Scientist: The target is a ubiquitin-like protease family profile domain-containing protein from Eurotiomycetidae.

Target sequence: MTSLPNQTCSAAAVRKVQNEILAGLPLNTLYVVLYVRTDPPIANDFHWGLYFHTDYSGGFKYHVKNPSTDGKGWLADHGRTGGLLKSNLLCVVNQIARVPGDKVAQIDPIMRSYDENLNAMHGITCRVWVLAITQKLMDKSIVHCSSVKDLEAECLSVGNGYMVEAVNSR

Starting nanobody, numbered sequentially: EVQLQASGGGLVQPGGSLRLSCAASGIIRRRYLESWYRQAPGKQREVVATIFLGQLKSYQDSVEGRFTISRDMAKNTVYLQMNSLKPEDTAVYFCNAILRGRGLEEYWGQGTQVTVSS

This is the structural model for those sequences.
Amino acid sequence: MTSLPNQTCSAAAVRKVQNEILAGLPLNTLYVVLYVRTDPPIANDFHWGLYFHTDYSGGFKYHVKNPSTDGKGWLADHGRTGGLLKSNLLCVVNQIARVPGDKVAQIDPIMRSYDENLNAMHGITCRVWVLAITQKLMDKSIVHCSSVKDLEAECLSVGNGYMVEAVNSR
Amino acid sequence: EVQLQASGGGLVQPGGSLRLSCAASGIIRRRYLESWYRQAPGKQREVVATIFLGQLKSYQDSVEGRFTISRDMAKNTVYLQMNSLKPEDTAVYFCNAILRGRGLEEYWGQGTQVTVSS
Repeated sequence: MTSLPNQTCSAAAVRKVQNEILAGLPLNTLYVVLYVRTDPPIANDFHWGLYFHTDYSGGFKYHVKNPSTDGKGWLADHGRTGGLLKSNLLCVVNQIARVPGDKVAQIDPIMRSYDENLNAMHGITCRVWVLAITQKLMDKSIVHCSSVKDLEAECLSVGNGYMVEAVNSR
Repeated sequence: EVQLQASGGGLVQPGGSLRLSCAASGIIRRRYLESWYRQAPGKQREVVATIFLGQLKSYQDSVEGRFTISRDMAKNTVYLQMNSLKPEDTAVYFCNAILRGRGLEEYWGQGTQVTVSS
């Protein structure tokens, strides 16, 4: 039996599948999301964020950024998105909680809790911010993991695994 | 060049289980979407299960709860564990990978027959 011919796949066909996957995610579910910064990716070199999936067409992405050279330092960049899975740089979508209905209203305030004091956070980066928020979610019994250090290691392992697949040849 | 090899099909009684394997070879730089499709006689090929970034999974309604897609990073293999098989699952099963290169590149494995019959 011969292989089917290789072919270029249309972006529209992929977007249809992405939308179906997004719509199939469990509602009120939190994820840590990582993005590669370079092509080829560099191990342990990711942008970190959080995603809260709230309806069949999307949810809320939460992250902080440090735009270069404008003197403002770290800034919150939170908002609604339906396009989480459309990013070419996305490499990790790690589920960390199914949020009980009675705790859903707590999520957004927790995510924004450092926004006015980001630059005072010790050693602030997008990763440090995500882990600090995750610790608050653990303190509220919304996220159940052994530690934020274990979660960090898990997310890095998955992200670095994205690169290992690039070398699977004899 | 990426090549996909599907295997694991066979004849099984209703209620039985099979595990399909799709082993990938060649330089696999960026996995993106990996799927299992099936085509029953006289029907159009349909998606059964998809795994995105090796992490997020989606299933056709008729197989959800019975089938599980997964990926083994070390073996570069995508699996379809099929439990509680029914006669309507009888089909040729095909694996599919969409990889991210300069654009999106689609690859298909050869089909493997699954027959569910008493």

Colleague: Every structure and every effect on binding here is a computer prediction, not a measurement.

Scientist: Is Q55→D, in the binder's CDR2, a predicted upgrade for binding?

Colleague: No, it's a large downgrade. Q55 hydrogen-bonds to the backbone of target strand residues C91 and V93 and rests against V92 and V158. Aspartate only grazes target V93 and N94, and its charge may be unwelcome beside these nonpolar side chains.

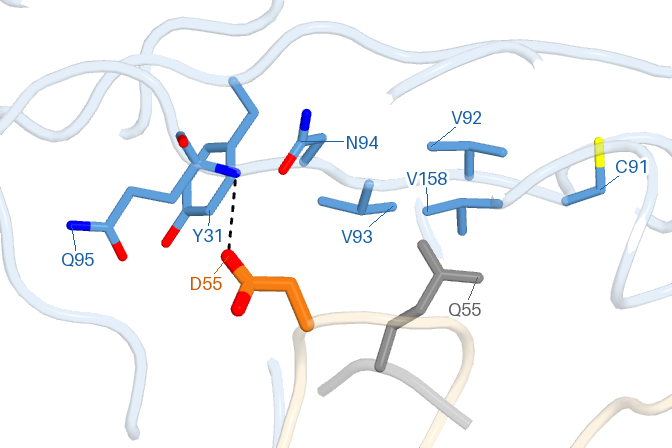
Q55→D near target C91, V92, V93 and V158, with the old side chain gray, the new one orange and target residues blue. The close-ups each come from a single predicted structure, whose polar contacts are dashed; the description keeps to bonds found in a majority of the models.

Scientist: Would I98→L/Y107→F, in CDR3, make predicted binding worse or better?

Colleague: Worse. I98 lies against target C9 and V14, whereas leucine hardly reaches C9. F107 finds target N6, but the binder shifts, and its Y32 and L33 both leave target V14. Either substitution could be responsible.

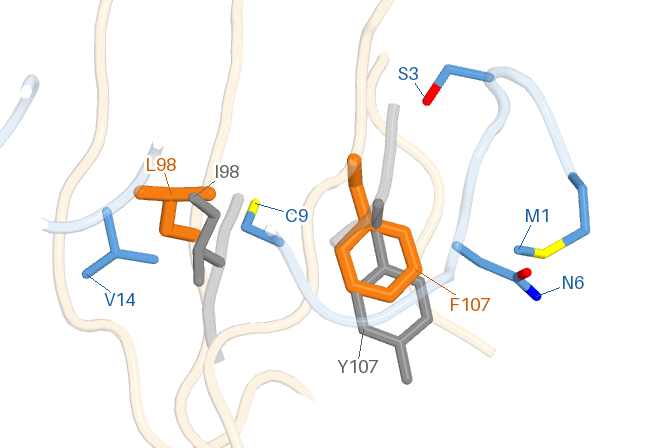
I98→L/Y107→F with target N6, C9 and V14.

Scientist: Is the Q55→L mutant expected to keep, gain or lose binding?

Colleague: It's likely to lose a lot. Leucine still touches target V92 and V158, but its side chain cannot hydrogen-bond to the strand. Binder Y32 and L33 also lose target V14, so the cost may extend beyond position 55.

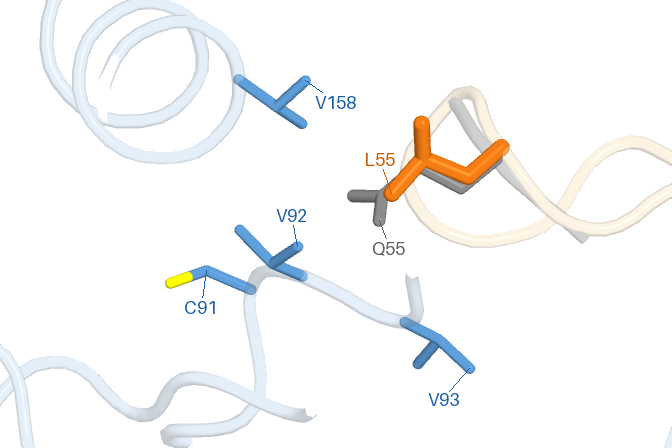
Q55→L beside target C91, V92, V93 and V158.

Scientist: Does F52→L/Q55→V, in CDR2, count as an upgrade on the parent sequence?

Colleague: Yes, it's a predicted upgrade, and it becomes the parent sequence. L52 keeps phenylalanine's contacts with target I21 and L85 but gives up Q18. V55 just brushes target V93, so glutamine's hydrogen bonds are dispensable in this combination. Meanwhile binder R30 gains packing against target P41 and Y162, plus a backbone hydrogen bond with Y162. That may outweigh the losses, but neither substitution can take the credit alone.

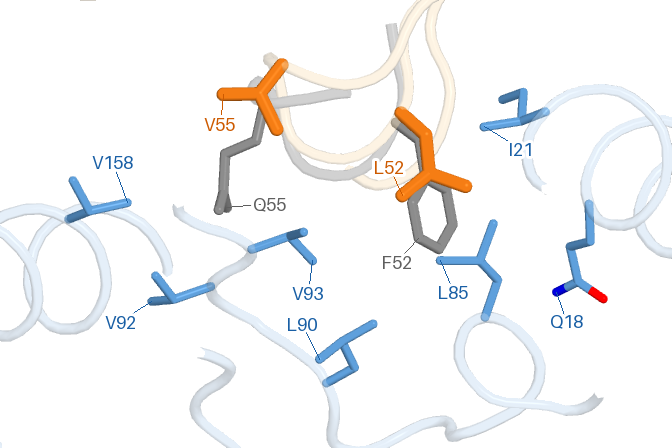
F52→L/Q55→V among target Q18, I21, L85 and V93.

Scientist: Hypothetically, would I28→T/S58→A, in CDR1 and CDR2, help or hurt?

Colleague: It's predicted to hurt badly. A58 touches target I21 as serine does, while position 28 trades faint contact with the target's V164 to A166 loop for faint contact with S169. Those small local changes explain little. The binder repositions, though, and its R30 loses a salt bridge to target D39 and the backbone bond with Y162.

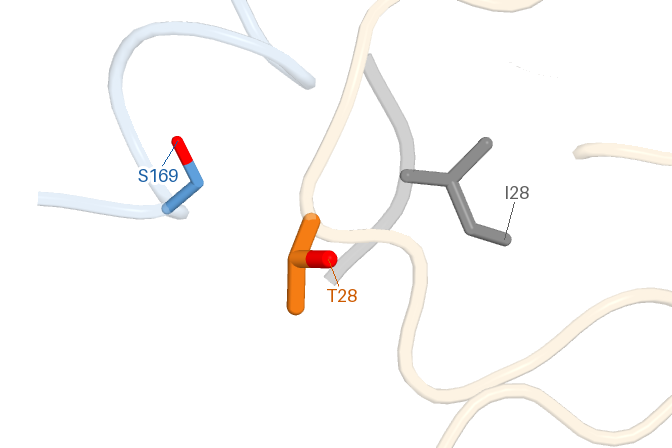
I28→T near target S169, with the old binder laid onto the new pose.

Scientist: Should L56→F, in CDR2, keep, gain or lose binding?

Colleague: Expect a heavy loss. L56 sits against a hydrophobic patch of target I21, L25 and V93. Phenylalanine keeps those and adds target Y31, but the pose moves and binder R30 parts from target D39. The ring may be too bulky to fit without displacing the binder.

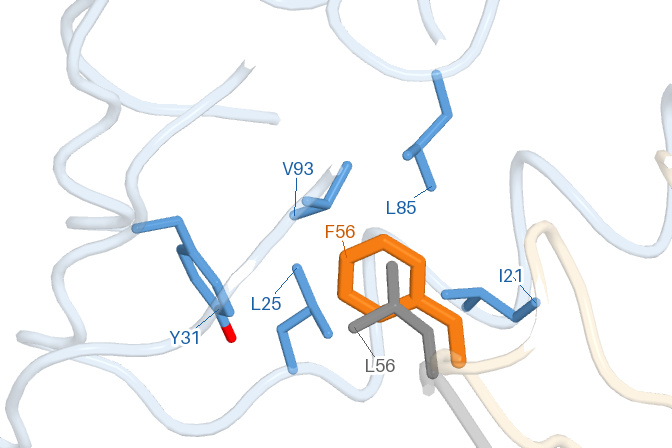
L56→F against target I21, L25, Y31 and V93.

Scientist: Is R30→L, in CDR1, an upgrade?

Colleague: No, it's modelled as a steep downgrade. Arginine pairs with target D39, lies against P41 and Y162, and bonds to Y162 backbone to backbone. Leucine retains only the Y162 packing. The long, positively charged side chain probably helps hold this loop in place.

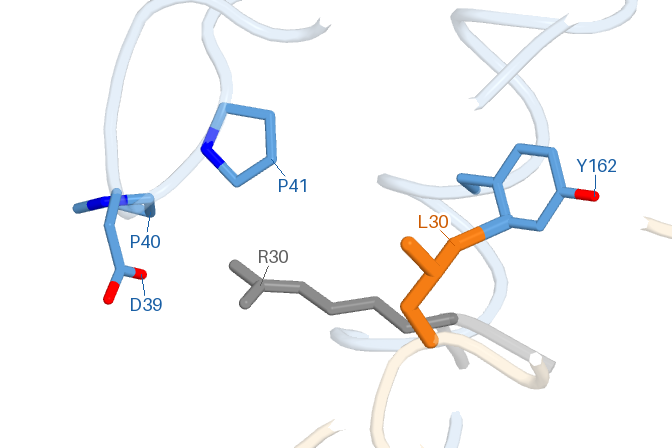
R30→L with target D39, P41 and Y162.

Scientist: Would V55→W/R100→Y, in CDR2 and CDR3, make a worse binder or a better one?

Colleague: A far worse one, by prediction. In the parent sequence, V55 skims target V93, and R100 hydrogen-bonds to the backbone of target S87, N88 and L90. The mutant has no reliable modelled placement, so its contacts can't be read. Losing arginine's hydrogen-bond donors or adding tryptophan's bulk could each be the cause.

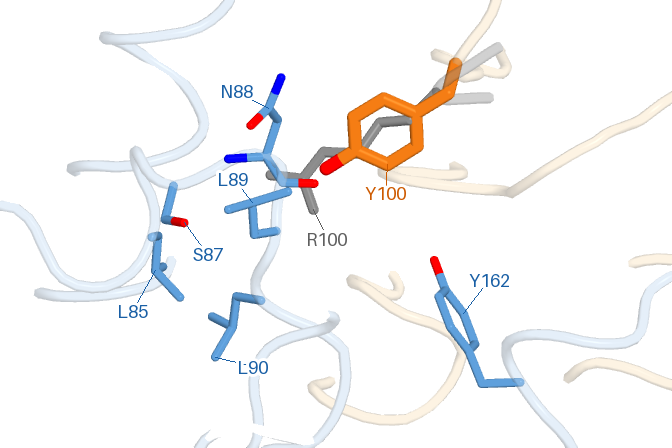
R100→Y near target S87, N88 and L90.

Scientist: What's the binding forecast for I28→L/R31→Q, both in CDR1?

Colleague: It's likely to lose binding. L28, like isoleucine, only skirts target V164 and E165, and Q31 drops arginine's light touch on target Y162. Neighbouring binder R30 loses its D39 salt bridge and Y162 backbone bond, so residues with little contact of their own may help shape the loop.

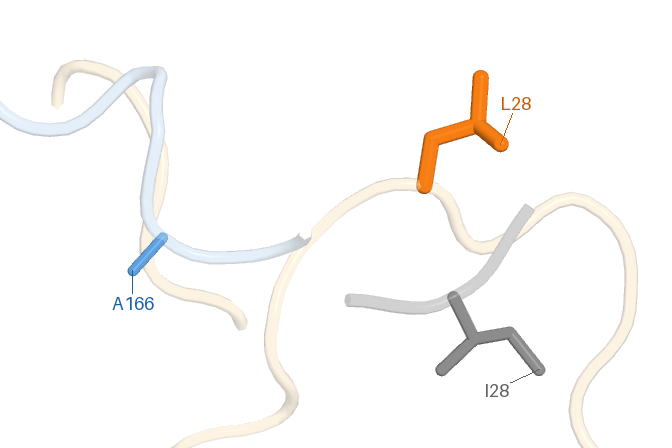
I28→L beside target A166.

Scientist: Is L104→Y, in CDR3, an upgrade over the parent sequence?

Colleague: Yes, predicted binding improves, and this mutant is the new parent sequence. Leucine rests only on target V14. Tyrosine covers target C9, A11 and V14, hydrogen-bonds to N88, and forms a backbone bond with C9. It seems well suited here, with a broad ring for the nonpolar surface and a hydroxyl for the polar neighbour.

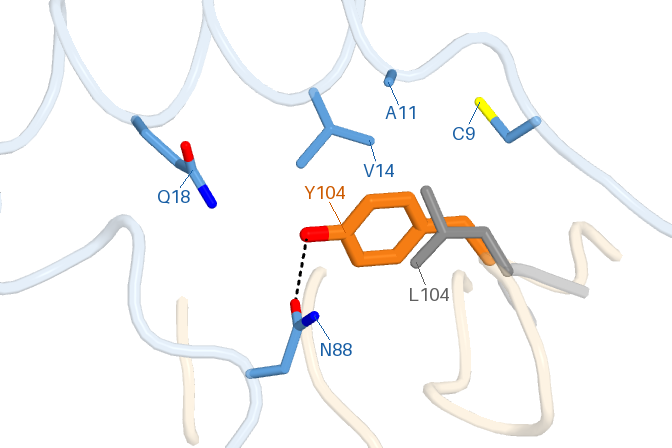
L104→Y with target C9, A11, V14 and N88.

Scientist: Would S58→K, in CDR2, leave the binder worse off or better?

Colleague: Neither, in the predictions, so serine stays. Serine scarcely meets target I21, while lysine lies along E20 and I21 and forms a salt bridge with E20. Such a pair may gain little if water can solvate both charges equally well.

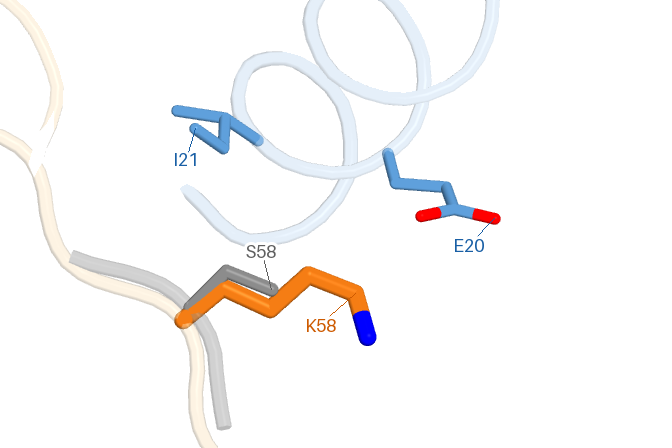
S58→K next to target E20 and I21.

Scientist: Is I27→W/Y32→S, in CDR1, likely to keep, gain or lose binding?

Colleague: It's likely to lose a great deal. I27 touches target E165, and Y32 rests on target V14 while hydrogen-bonding to Q18 and the L85 backbone. Neither replacement holds a lasting contact, and the binder shifts. Serine is presumably too short to bridge those sites, though tryptophan may share the blame.

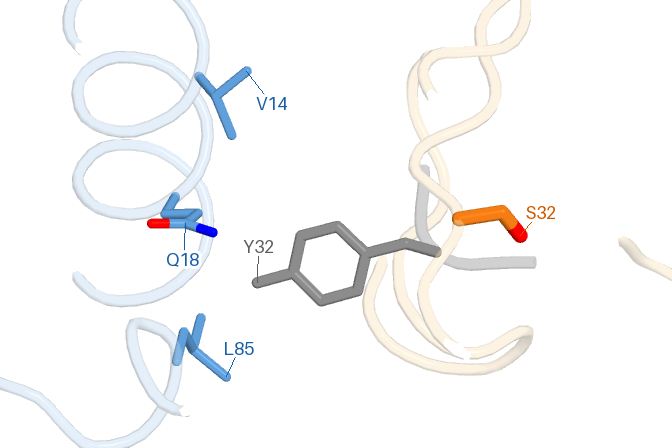
Y32→S with target V14, Q18 and L85.

Scientist: Would you call R30→F/Y104→L an upgrade?

Colleague: No, it's a major predicted downgrade. F30 nestles against target V36, P41, Y162 and M163, but loses the D39 salt bridge and the Y162 backbone bond. L104 falls back to target V14 alone. Removing arginine 30 and having leucine at 104 are each unfavorable separately, so both probably contribute.

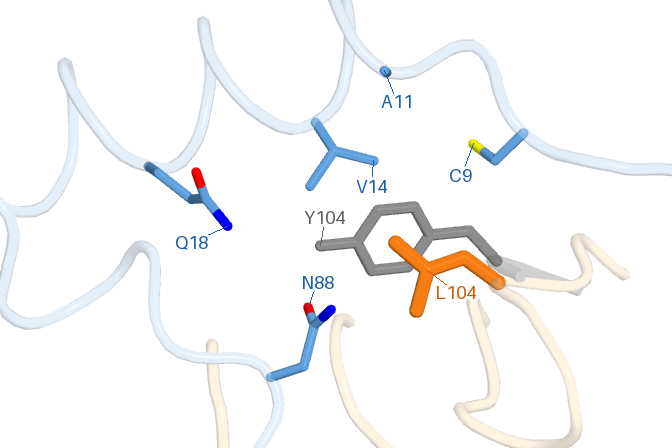
Y104→L among target C9, A11, V14 and N88.

Scientist: Hypothetically, is binding worse or better with R30→F/V55→Q?

Colleague: Worse, as modelled. Where valine touches target V93, Q55 restores the backbone hydrogen bonds to C91 and V93 and the packing on V92 and V158. F30 lies against target C91 and Y162, again without arginine's salt bridge or backbone bond. I suspect that loss dominates, but the pair doesn't settle whether glutamine or valine is preferable.

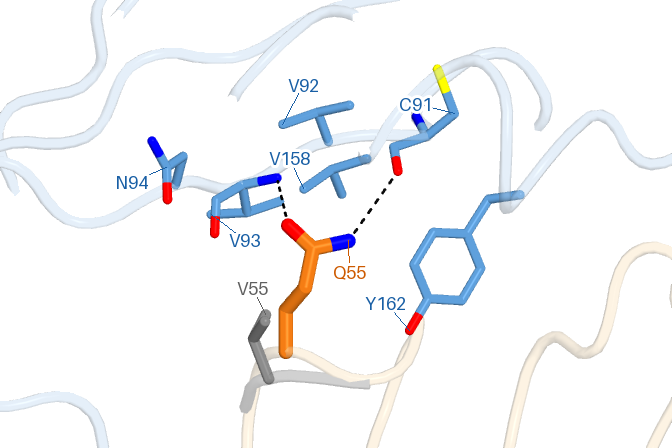
V55→Q beside target C91, V92, V93 and V158.

Scientist: Do you expect I98→V, in CDR3, to keep, gain or lose binding?

Colleague: It's likely to keep it, and the parent sequence is unchanged. The shorter valine loses isoleucine's contact with target C9, while binder M73 picks up target V158 and binder E106 picks up Q7. With binder Y104 also covering C9, that contact may be expendable.

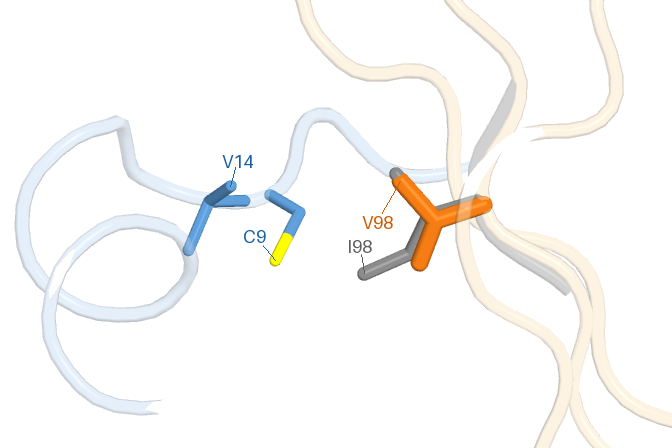
I98→V near target C9 and V14.

Scientist: Is G26→W, in CDR1, an upgrade?

Colleague: No, it's a computed downgrade. Glycine hovers near target A166 to N168. Tryptophan settles against N168, but binder L33 loses target V14. The contacts offer no clear explanation, although glycine permits backbone shapes that tryptophan resists.

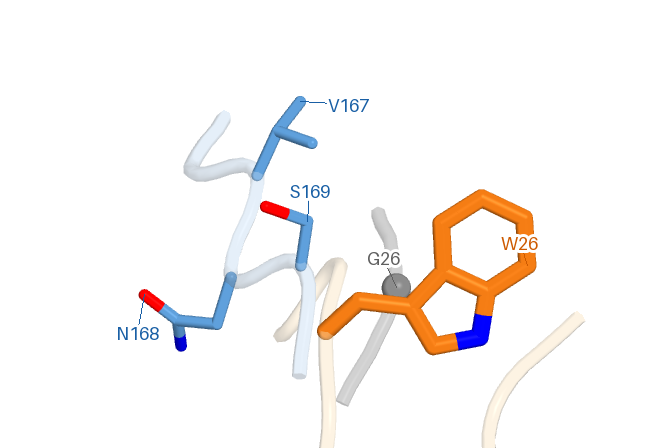
G26→W with target V167, N168 and S169.

Scientist: Which design comes out best overall?

Colleague: The one carrying F52→L/Q55→V/L104→Y. It has a confidently modelled interface and is predicted to bind far better than the starting nanobody.

Its sequence is: EVQLQASGGGLVQPGGSLRLSCAASGIIRRRYLESWYRQAPGKQREVVATILLGVLKSYQDSVEGRFTISRDMAKNTVYLQMNSLKPEDTAVYFCNAILRGRGYEEYWGQGTQVTVSS

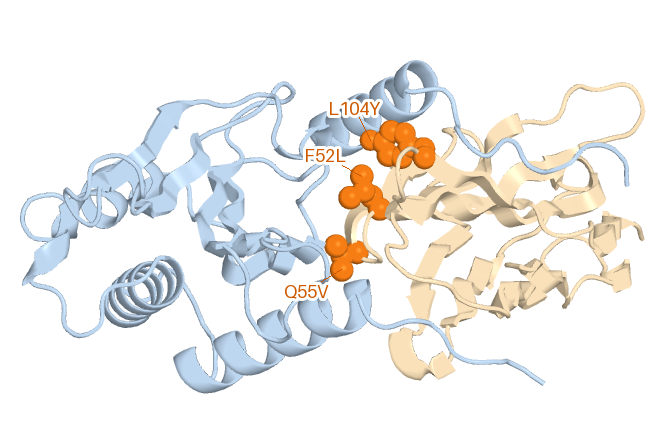
The whole final complex, with the target pale blue, the binder pale orange and the side chains that differ from the start as orange spheres.

Scientist: So what does this target want from a binder?

Colleague: The predictions favor moderately sized aliphatic residues in CDR2: L52 and L56 against the target patch around I21, L53 on target L90, C91 and Y162, and V55, when paired with L52, on target V93. Around target V14, they favor binder L33 and tyrosines at 32 and 104, which combine packing with hydrogen bonds. Binder R30 supplies a positive charge for target D39 and a backbone bond to Y162. R100 bonds to the target backbone at S87, N88 and L90, though its importance isn't isolated.

The predictions argue against a hydrophobic residue at binder position 30, phenylalanine at 56, tryptophan at 26, and aspartate or leucine at 55, at least alongside F52. Lysine at 58 and valine at 98 are tolerated without benefit. An added contact tends not to pay when established ones are lost, especially those of binder R30.